Side-chain changes in a minibinder against a Vibrio OmpA family protein

The target was an OmpA family protein from Vibrio, possibly a single domain of it.

Target sequence: MKKYLLSMMFIAMPAIGALEKSGTTQVDSVLSYSVFGSGDLTFNIKDRLGKCEGGFWFNKNDPGYEANISTLLSAFHANAKVNVQGHSEQRWAGSHSNYCHLYLIRLVK

Starting binder sequence: QLHLGSQEAANDVAADLAGRHEKLYEDPNPSREDLRALERESEAALRGLSPSISDQVRNVLKSILRFARERLQ

Backbone model:
Amino acid sequence: MKKYLLSMMFIAMPAIGALEKSGTTQVDSVLSYSVFGSGDLTFNIKDRLGKCEGGFWFNKNDPGYEANISTLLSAFHANAKVNVQGHSEQRWAGSHSNYCHLYLIRLVK
Amino acid sequence: QLHLGSQEAANDVAADLAGRHEKLYEDPNPSREDLRALERESEAALRGLSPSISDQVRNVLKSILRFARERLQ
């Protein structure tokens, strides 16, 4: 009798690349933890996404951590227009509100 | 024994403990009983985590446990 891996198709796969995308908006607030988690940072946008109702998060484990901090703070201080994308199924562990895991933040003029 | 085998369940426990951590962090005179409860529950959650749970949940719980222990010394 052959073993088929068809039963593996019922395993709930983690959502891969389920990106929530903002329109053009602005950064509303930024919270940066010194030691909590892995230097966790959260921010939100003025035109919030339904599946990212808390905002977005990222931390020191993300390869773009320092570049994203610089981009985010530049956008916040300049009150610049941004587009933001994040993964809604990789929610932040620090809150019951859904913060999406930051994929990118783009400055636009 | 606490079992945290699903990512959703682990996130929910971590979020609850994080909220209690925030309240105690902001309290100028936090209850030692509440700090001891936070210590016990965060340690139990850490022991109950499946290896498949994301590292950021584990790191949040470790931060909460460290906070409680620091305040209790």
């Amino acid at each position: 009798m052959k073993k088929y891996l068809l039963s593996m198709m019922f395993i709930a796969m983690p959502a891969i690349g389920a990106l929530e995308k903002s329109g053009t908006t602005q950064v509303d607030s930024v919270l940066s933890y010194s030691v909590f988690g892995s230097g966790d940072l959260t921010f939100n946008i003025k035109d919030r996404l339904g599946k990212c109702e808390g905002g977005f998060w990222f931390n020191k484990n993300d390869p773009g951590y320092e570049a994203n901090i610089s981009t985010l703070l530049s956008a916040f201080h300049a009150n610049a227009k941004v587009n933001v994308q994040g993964h809604s199924e990789q929610r932040w562990a620090g809150s019951h509100s859904n913060y999406c895991h930051l994929y990118l933040i783009r400055l636009v003029k | 024994q606490l079992h945290l085998g699903s990512q959703e369940a682990a996130n929910d426990v971590a979020a609850d403990l994080a909220g209690r951590h925030e309240k105690l962090y902001e309290d100028p005179n936090p209850s030692r009983e509440d700090l001891r409860a936070l210590e016990r529950e965060s340690e139990a959650a850490l022991r109950g985590l499946s290896p498949s749970i994301s590292d950021q949940v584990r790191n949040v719980l470790k931060s909460i446990l460290r906070f409680a222990r620091e305040r209790l010394q």

All structures and effects on binding described here were computed, not measured.

1. The starting design, the first template, received arginine in place of Glu8 and glutamate in place of Ala18. On this prediction, the pair would make binding much weaker. Both sites lay in the binder's first helix, where Glu8 had grazed the target's Arg91 and Ala18 had rested against its Gly94. The variant could not be placed reliably, but like charges near Arg91 or a carboxylate crowded against the target's backbone might have been responsible.

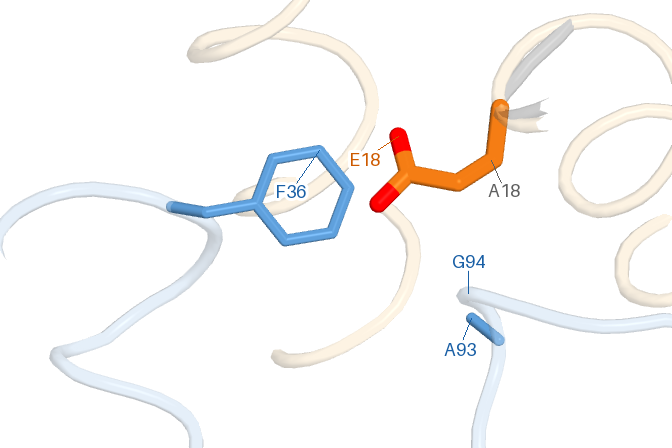
Glutamate in place of binder Ala18, overlaid on the template's pose near Phe36, Ala93 and Gly94, with the old side chain gray, the new one orange and target residues blue. Dashes in these pictures mark polar contacts in a single prediction; the discussion ignores those that don't recur across predictions.

2. Leucine in place of Ala18, with tyrosine in place of Gln56, was likely very detrimental to binding relative to the template. Gln56, in the binder's third helix, had lain against the target's Trp57, Trp92 and Ala93 and hydrogen-bonded to the backbone of Arg91 and Ala93. No dependable pose emerged. A rigid ring could hardly have reproduced both bonds, and leucine may have been too large beside the target's Gly94.

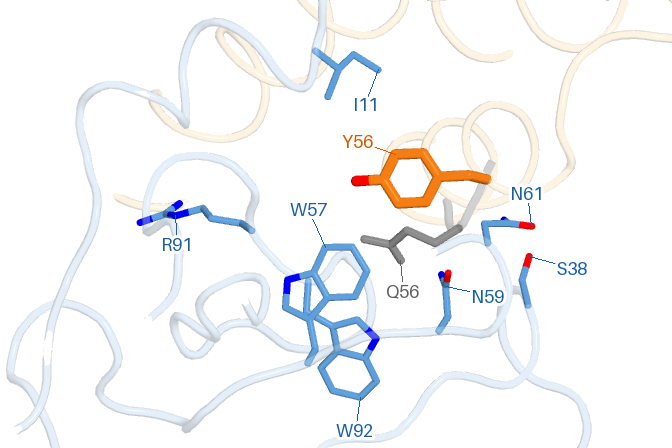
Tyrosine in place of binder Gln56, with target Trp57, Arg91 and Trp92.

3. Arginine in place of Glu8 was tried with proline in place of Gln56. As far as predicted binding went, the combination was strongly detrimental, and it left the binder's position uncertain. Proline had no side-chain group to take over the glutamine's hydrogen bonds and may have distorted the third helix, although the arginine could also have contributed.

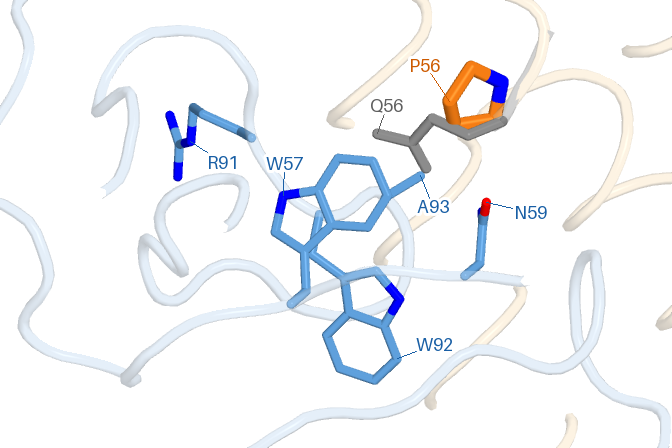
Proline in place of binder Gln56, with target Trp57, Arg91, Trp92 and Ala93.

4. Glutamate in place of Asn11 and isoleucine in place of Asn59 would, on this prediction, weaken binding. The binder's Asn11 had hydrogen-bonded to the backbone of the target's Arg91, while its Asn59 had touched the target's Gly37 and bonded to Ser38. The new contacts could not be established. Isoleucine lacked a polar group for Ser38, and glutamate could not donate a hydrogen bond as an amide can.

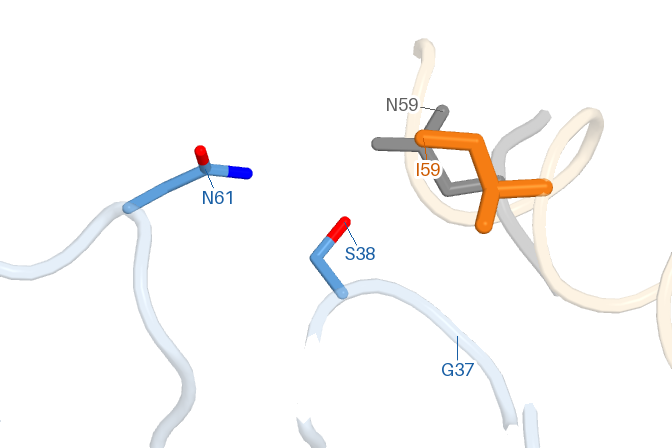
Isoleucine in place of binder Asn59, with target Gly37, Ser38 and Asn61.

5. Proline in place of Asn11, together with glutamate in place of Ala14, was likely detrimental compared with the template. Ala14 had supplied a small nonpolar contact with the target's Ala93. With no trustworthy pose, the cause remained an inference: proline may have bent the first helix while removing the bond to the target's Arg91, or glutamate may have brought charge into a close, nonpolar site.

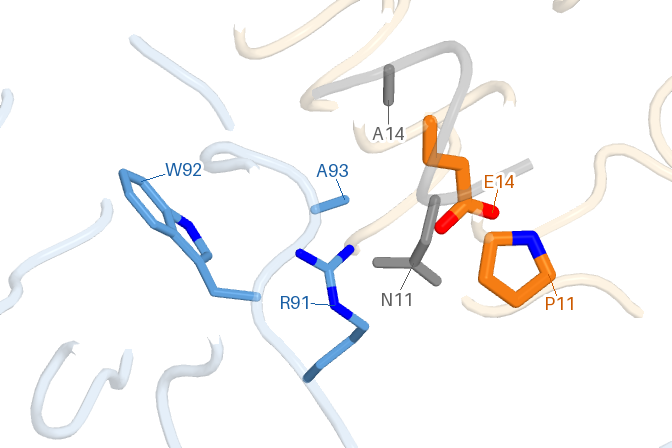
Proline and glutamate in place of binder Asn11 and Ala14, with target Arg91, Trp92 and Ala93.

6. This round put valine in place of Ala18 and arginine in place of Ser63. For binding, the computed effect was severely detrimental. Ser63, in the third helix, had sat against the target's Phe36 and hydrogen-bonded to the backbone of Gly37. The model settled on no clear arrangement. Both changes enlarged small residues that met target loops, so crowding at either site was plausible.

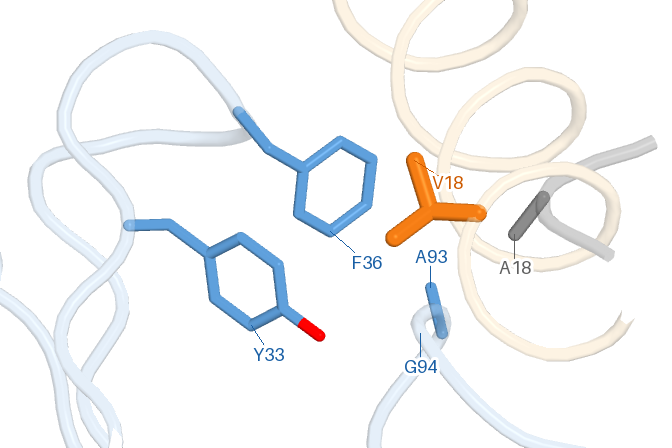
Valine in place of binder Ala18, with target Tyr33, Phe36, Ala93 and Gly94.

7. With glycine in place of Ala18 and phenylalanine in place of Val57, binding was predicted to be far weaker. The old side chains had touched the target's Gly94 and Ala93 respectively, and the variant yielded no convincing complex. Crowding could not be blamed on glycine, which instead removed a methyl group and may have loosened the helix. The phenyl ring may have been too bulky beside the target's Ala93.

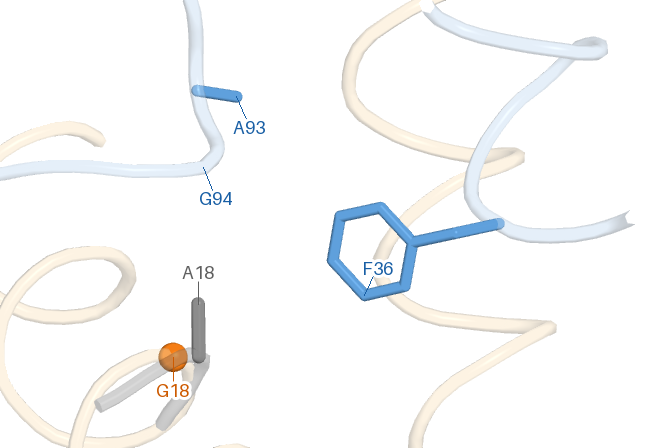
Glycine in place of binder Ala18, overlaid on the template's pose near target Phe36, Ala93 and Gly94.

8. Serine in place of Ala18, with arginine in place of Glu22, was likely beneficial relative to the template. Ser18 kept the contact with the target's Gly94 and added a hydrogen bond to the backbone of Ala93. Arg22 reached the backbone of Gly94, whereas the glutamate had found no steady partner. Although the binder's Val57 lost touch with Ala93, the two donors apparently suited this loop's exposed backbone. Both were carried forward in the new template.

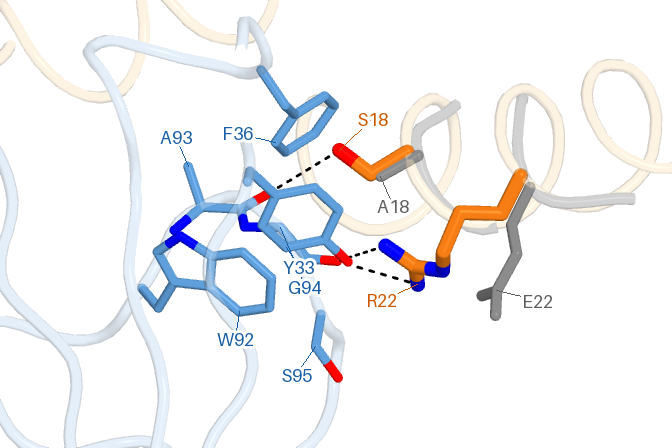
Serine and arginine in place of binder Ala18 and Glu22, with target Phe36, Ala93, Gly94 and Ser95.

9. Methionine in place of Glu8 and alanine in place of Val60 were, as far as predicted binding went, detrimental. Methionine only brushed the target's Arg91, as glutamate had. Val60, in the third helix, had spanned the target's Phe36 and Ala93, but alanine reached Phe36 alone. Losing this nonpolar bridge between two loops seemed the likelier cause.

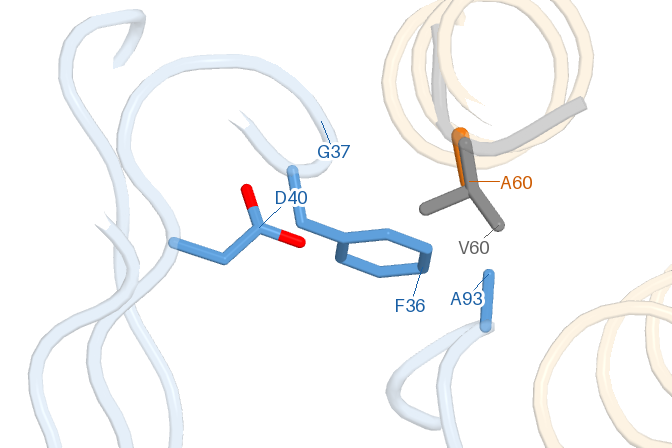
Alanine in place of binder Val60, with target Phe36, Gly37 and Ala93.

10. Leucine in place of Ala15 accompanied isoleucine in place of Asn59. On this prediction, they would weaken binding greatly. The binder's Ala15 had nestled against the target's Ser95 and His96, close enough for a backbone-to-backbone hydrogen bond with Ala93. No reliable pose was found. Leucine may have disturbed that close fit, and isoleucine again offered nothing polar to the target's Ser38.

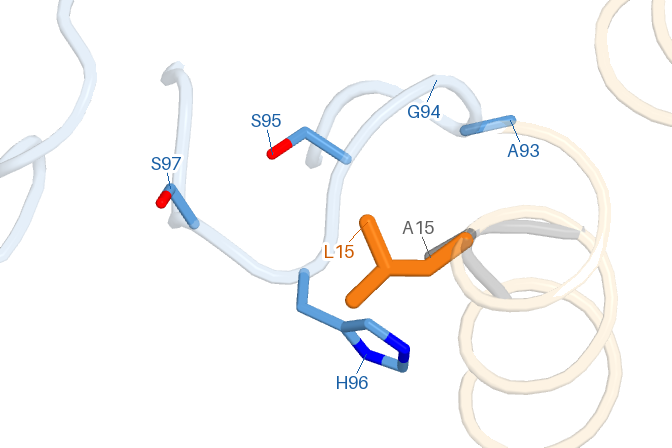
Leucine in place of binder Ala15, overlaid on the template's pose near target Ala93, Ser95 and His96.

11. Valine in place of Asp16, with histidine in place of Asn59, was likely highly detrimental against the template. Binder position 16 stayed at the fringe of the target's His96. His59 still touched the target's Gly37 but bonded to Asn61 instead of Ser38, and the binder's Gln56 lost contact with Trp92. The ring may have shifted the third helix, but these modest differences did not fully explain so large a loss.

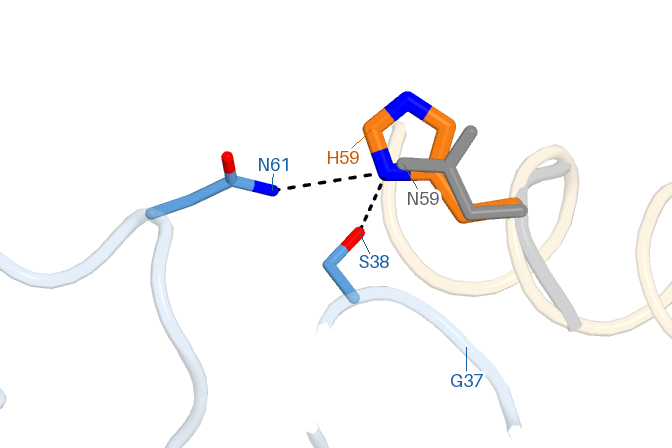
Histidine in place of binder Asn59, with target Gly37, Ser38 and Asn61.

12. Tyrosine in place of His21 was combined with isoleucine in place of Val60. In terms of modelled binding, this was beneficial. Both kept their predecessors' partners, Tyr21 meeting the target's Phe36 and Ile60 bridging Phe36 and Ala93. The binder's Ser18 gained contact with Phe36 but lost its bond to Ala93. Slightly larger, more hydrophobic side chains probably covered the phenyl ring better, though neither could be credited alone. This variant became the template.

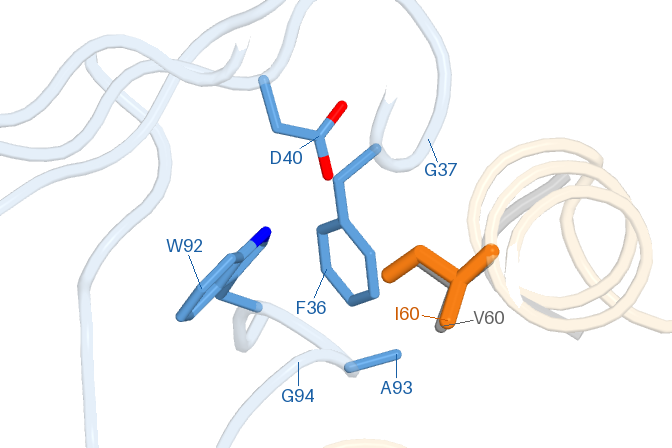
Isoleucine in place of binder Val60, with target Phe36, Trp92 and Ala93.

13. Isoleucine in place of Ala15 and tyrosine in place of Ser18 would make binding much weaker, by this prediction. The small originals had fitted against the target's loop from Ala93 to His96, with Ser18 also touching Phe36. The variant's placement was unresolved. Two bulky groups on neighboring helical turns may have held the binder away from the loop.

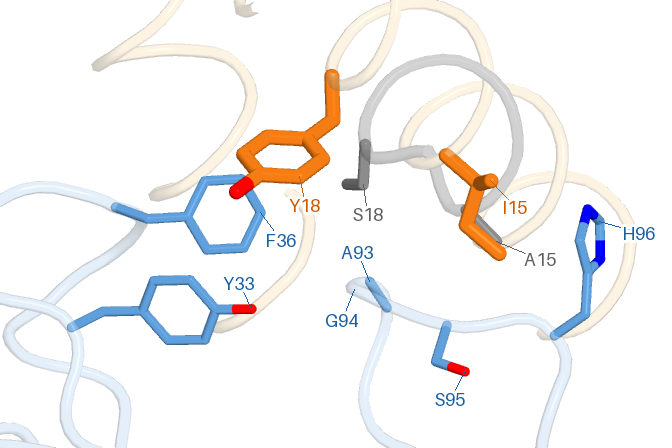
Isoleucine and tyrosine in place of binder Ala15 and Ser18, with target Phe36, Ala93, Gly94 and His96.

14. Aspartate in place of Glu8, with isoleucine in place of Ala15, was likely detrimental relative to the template. Asp8 gave up a marginal contact with the target's Arg91. Ile15 retained the alanine's contacts and added packing against Ala93, while the binder's Ser18 and Arg22 gained bonds to the target's Ala93 and Tyr33. These contacts did not account for the loss. Its smaller size did suggest that Tyr18 had added to the damage in round 13.

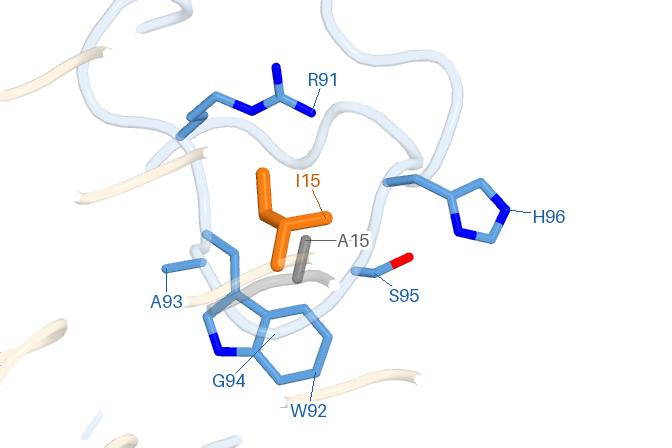
Isoleucine in place of binder Ala15, with target Ala93, Ser95 and His96.

15. The changes were aspartate in place of Gln56 and valine in place of Ser63. Where predicted binding was concerned, they were detrimental. Asp56 kept the target's Trp57 and bonded to its Asn59 and Asn61, but abandoned Arg91, Trp92 and Ala93. Ser63 had bonded to the backbone of the target's Val35 and Gly37, which valine merely skimmed, and the binder's Ile64 lost Phe36. Removing donors from both loops probably outweighed the new bonds.

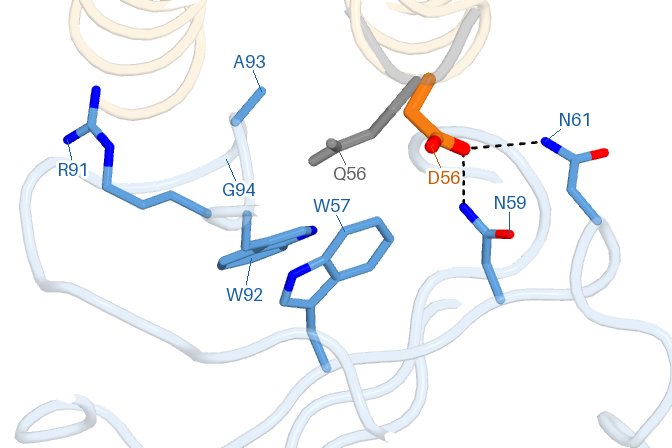
Aspartate in place of binder Gln56, with target Trp57, Asn59, Asn61 and Ala93.

16. Asparagine in place of Gln56 and aspartate in place of Asn59 were predicted to strengthen binding. Asn56 let go of the target's Arg91 and Trp92, but kept Trp57 and the backbone bond to Ala93, and added a bond to Asp40. Asp59 held the target's Gly37 and Ser38 and also bonded to Asn61. The binder's Val57 and Ile60 gained Ala93 and Trp92 respectively, while Ser18 lost Phe36. A short amide beside a short acceptor apparently matched this polar patch, and both entered the template.

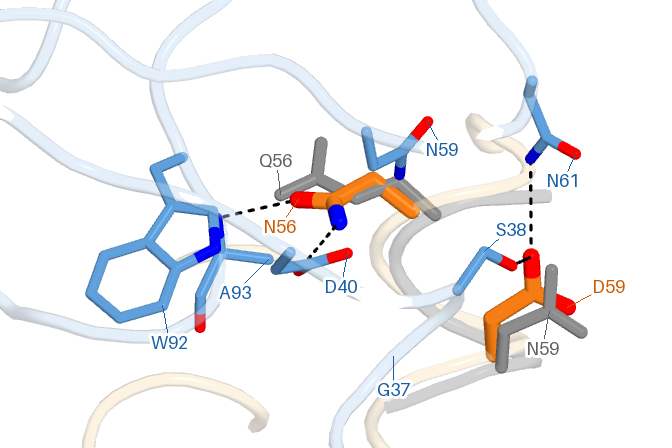
Asparagine and aspartate in place of binder Gln56 and Asn59, with target Ser38, Asp40, Asn61 and Ala93.

17. Tyrosine in place of Asn11, with glutamine in place of Ala15, was likely unfavorable for binding beside the template. Tyr11 preserved the asparagine's contacts. Gln15 added hydrogen bonds to the target's His96 and the backbone of Trp92 and Ser95, and the binder's Ser18 regained its bond to Ala93, though Ala14 lost that residue. The richer contacts left the result unexplained; burying a flexible polar side chain may have cost more than it returned.

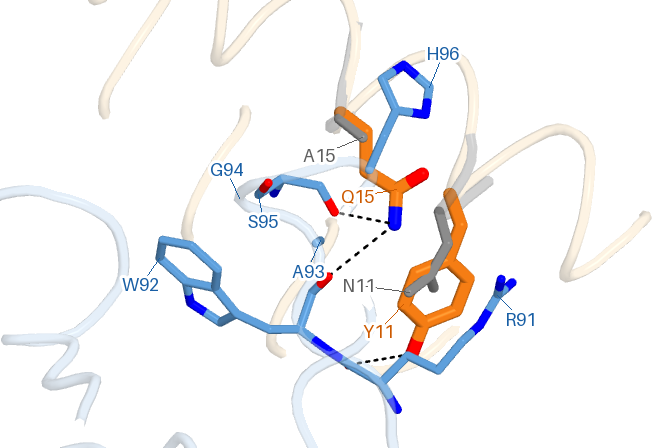
Tyrosine and glutamine in place of binder Asn11 and Ala15, with target Arg91, Trp92, Ser95 and His96.

18. Isoleucine in place of Ala15 was paired with valine in place of Tyr21. As for computed binding, the pair was heavily detrimental. Ile15 still touched the target's Ser95 and His96 but lost the backbone bond to Ala93, and Val21 fell short of Phe36. The binder's Asn11 lost its bond to Arg91, Ala14 left Ala93, and Ser18 moved from Gly94 to Phe36. The first helix appeared to have slipped along much of its length.

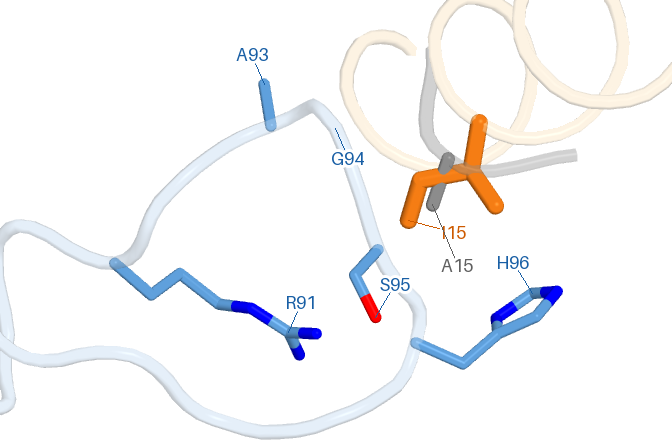
Isoleucine in place of binder Ala15, with target Arg91, Ala93, Ser95 and His96.

The best design was the template from round 16, carrying Ser18, Tyr21, Arg22, Asn56, Asp59 and Ile60. It had a confidently modelled interface and was predicted to bind far better than the starting design.

Final binder sequence: QLHLGSQEAANDVAADLSGRYRKLYEDPNPSREDLRALERESEAALRGLSPSISDNVRDILKSILRFARERLQ

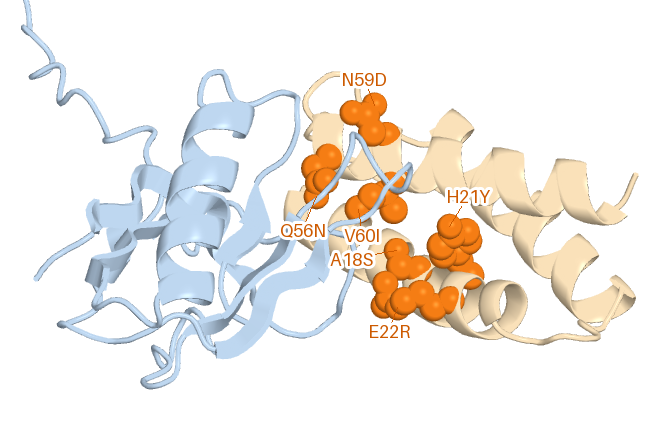
The whole final complex, with the target pale blue, the binder pale orange and side chains that differ from the start as orange spheres.

The predictions favored two helices fitted closely to the target's loops, though paired changes left each individual preference an inference. Along the target's Arg91 to His96, they favored small binder residues, Ala14, Ala15 and Ser18, flanked by polar ones: Asn11 and Arg22 for backbone hydrogen bonds, and Asp12 for a salt bridge with Arg91. Around the target's Phe36 and Ala93, they favored hydrophobic cover from the binder's Tyr21, Val57, Ile60 and Ile64. Short polar side chains suited the remaining sites, with binder Asn56 serving the target's Asp40 and Ala93, Asp59 serving Ser38 and Asn61, and Ser63 serving the backbone of Val35 and Gly37.

The predictions disfavored variants with bulk at binder positions 14, 15, 18 or 57, glycine at 18, proline at 11 or 56, or smaller side chains at 21 or 60. They also went against loss of the donors at 56 and 63, and against isoleucine or histidine at 59. Added contacts alone did not ensure better predicted binding; the favored changes at existing contacts were modest ones that preserved the close fit.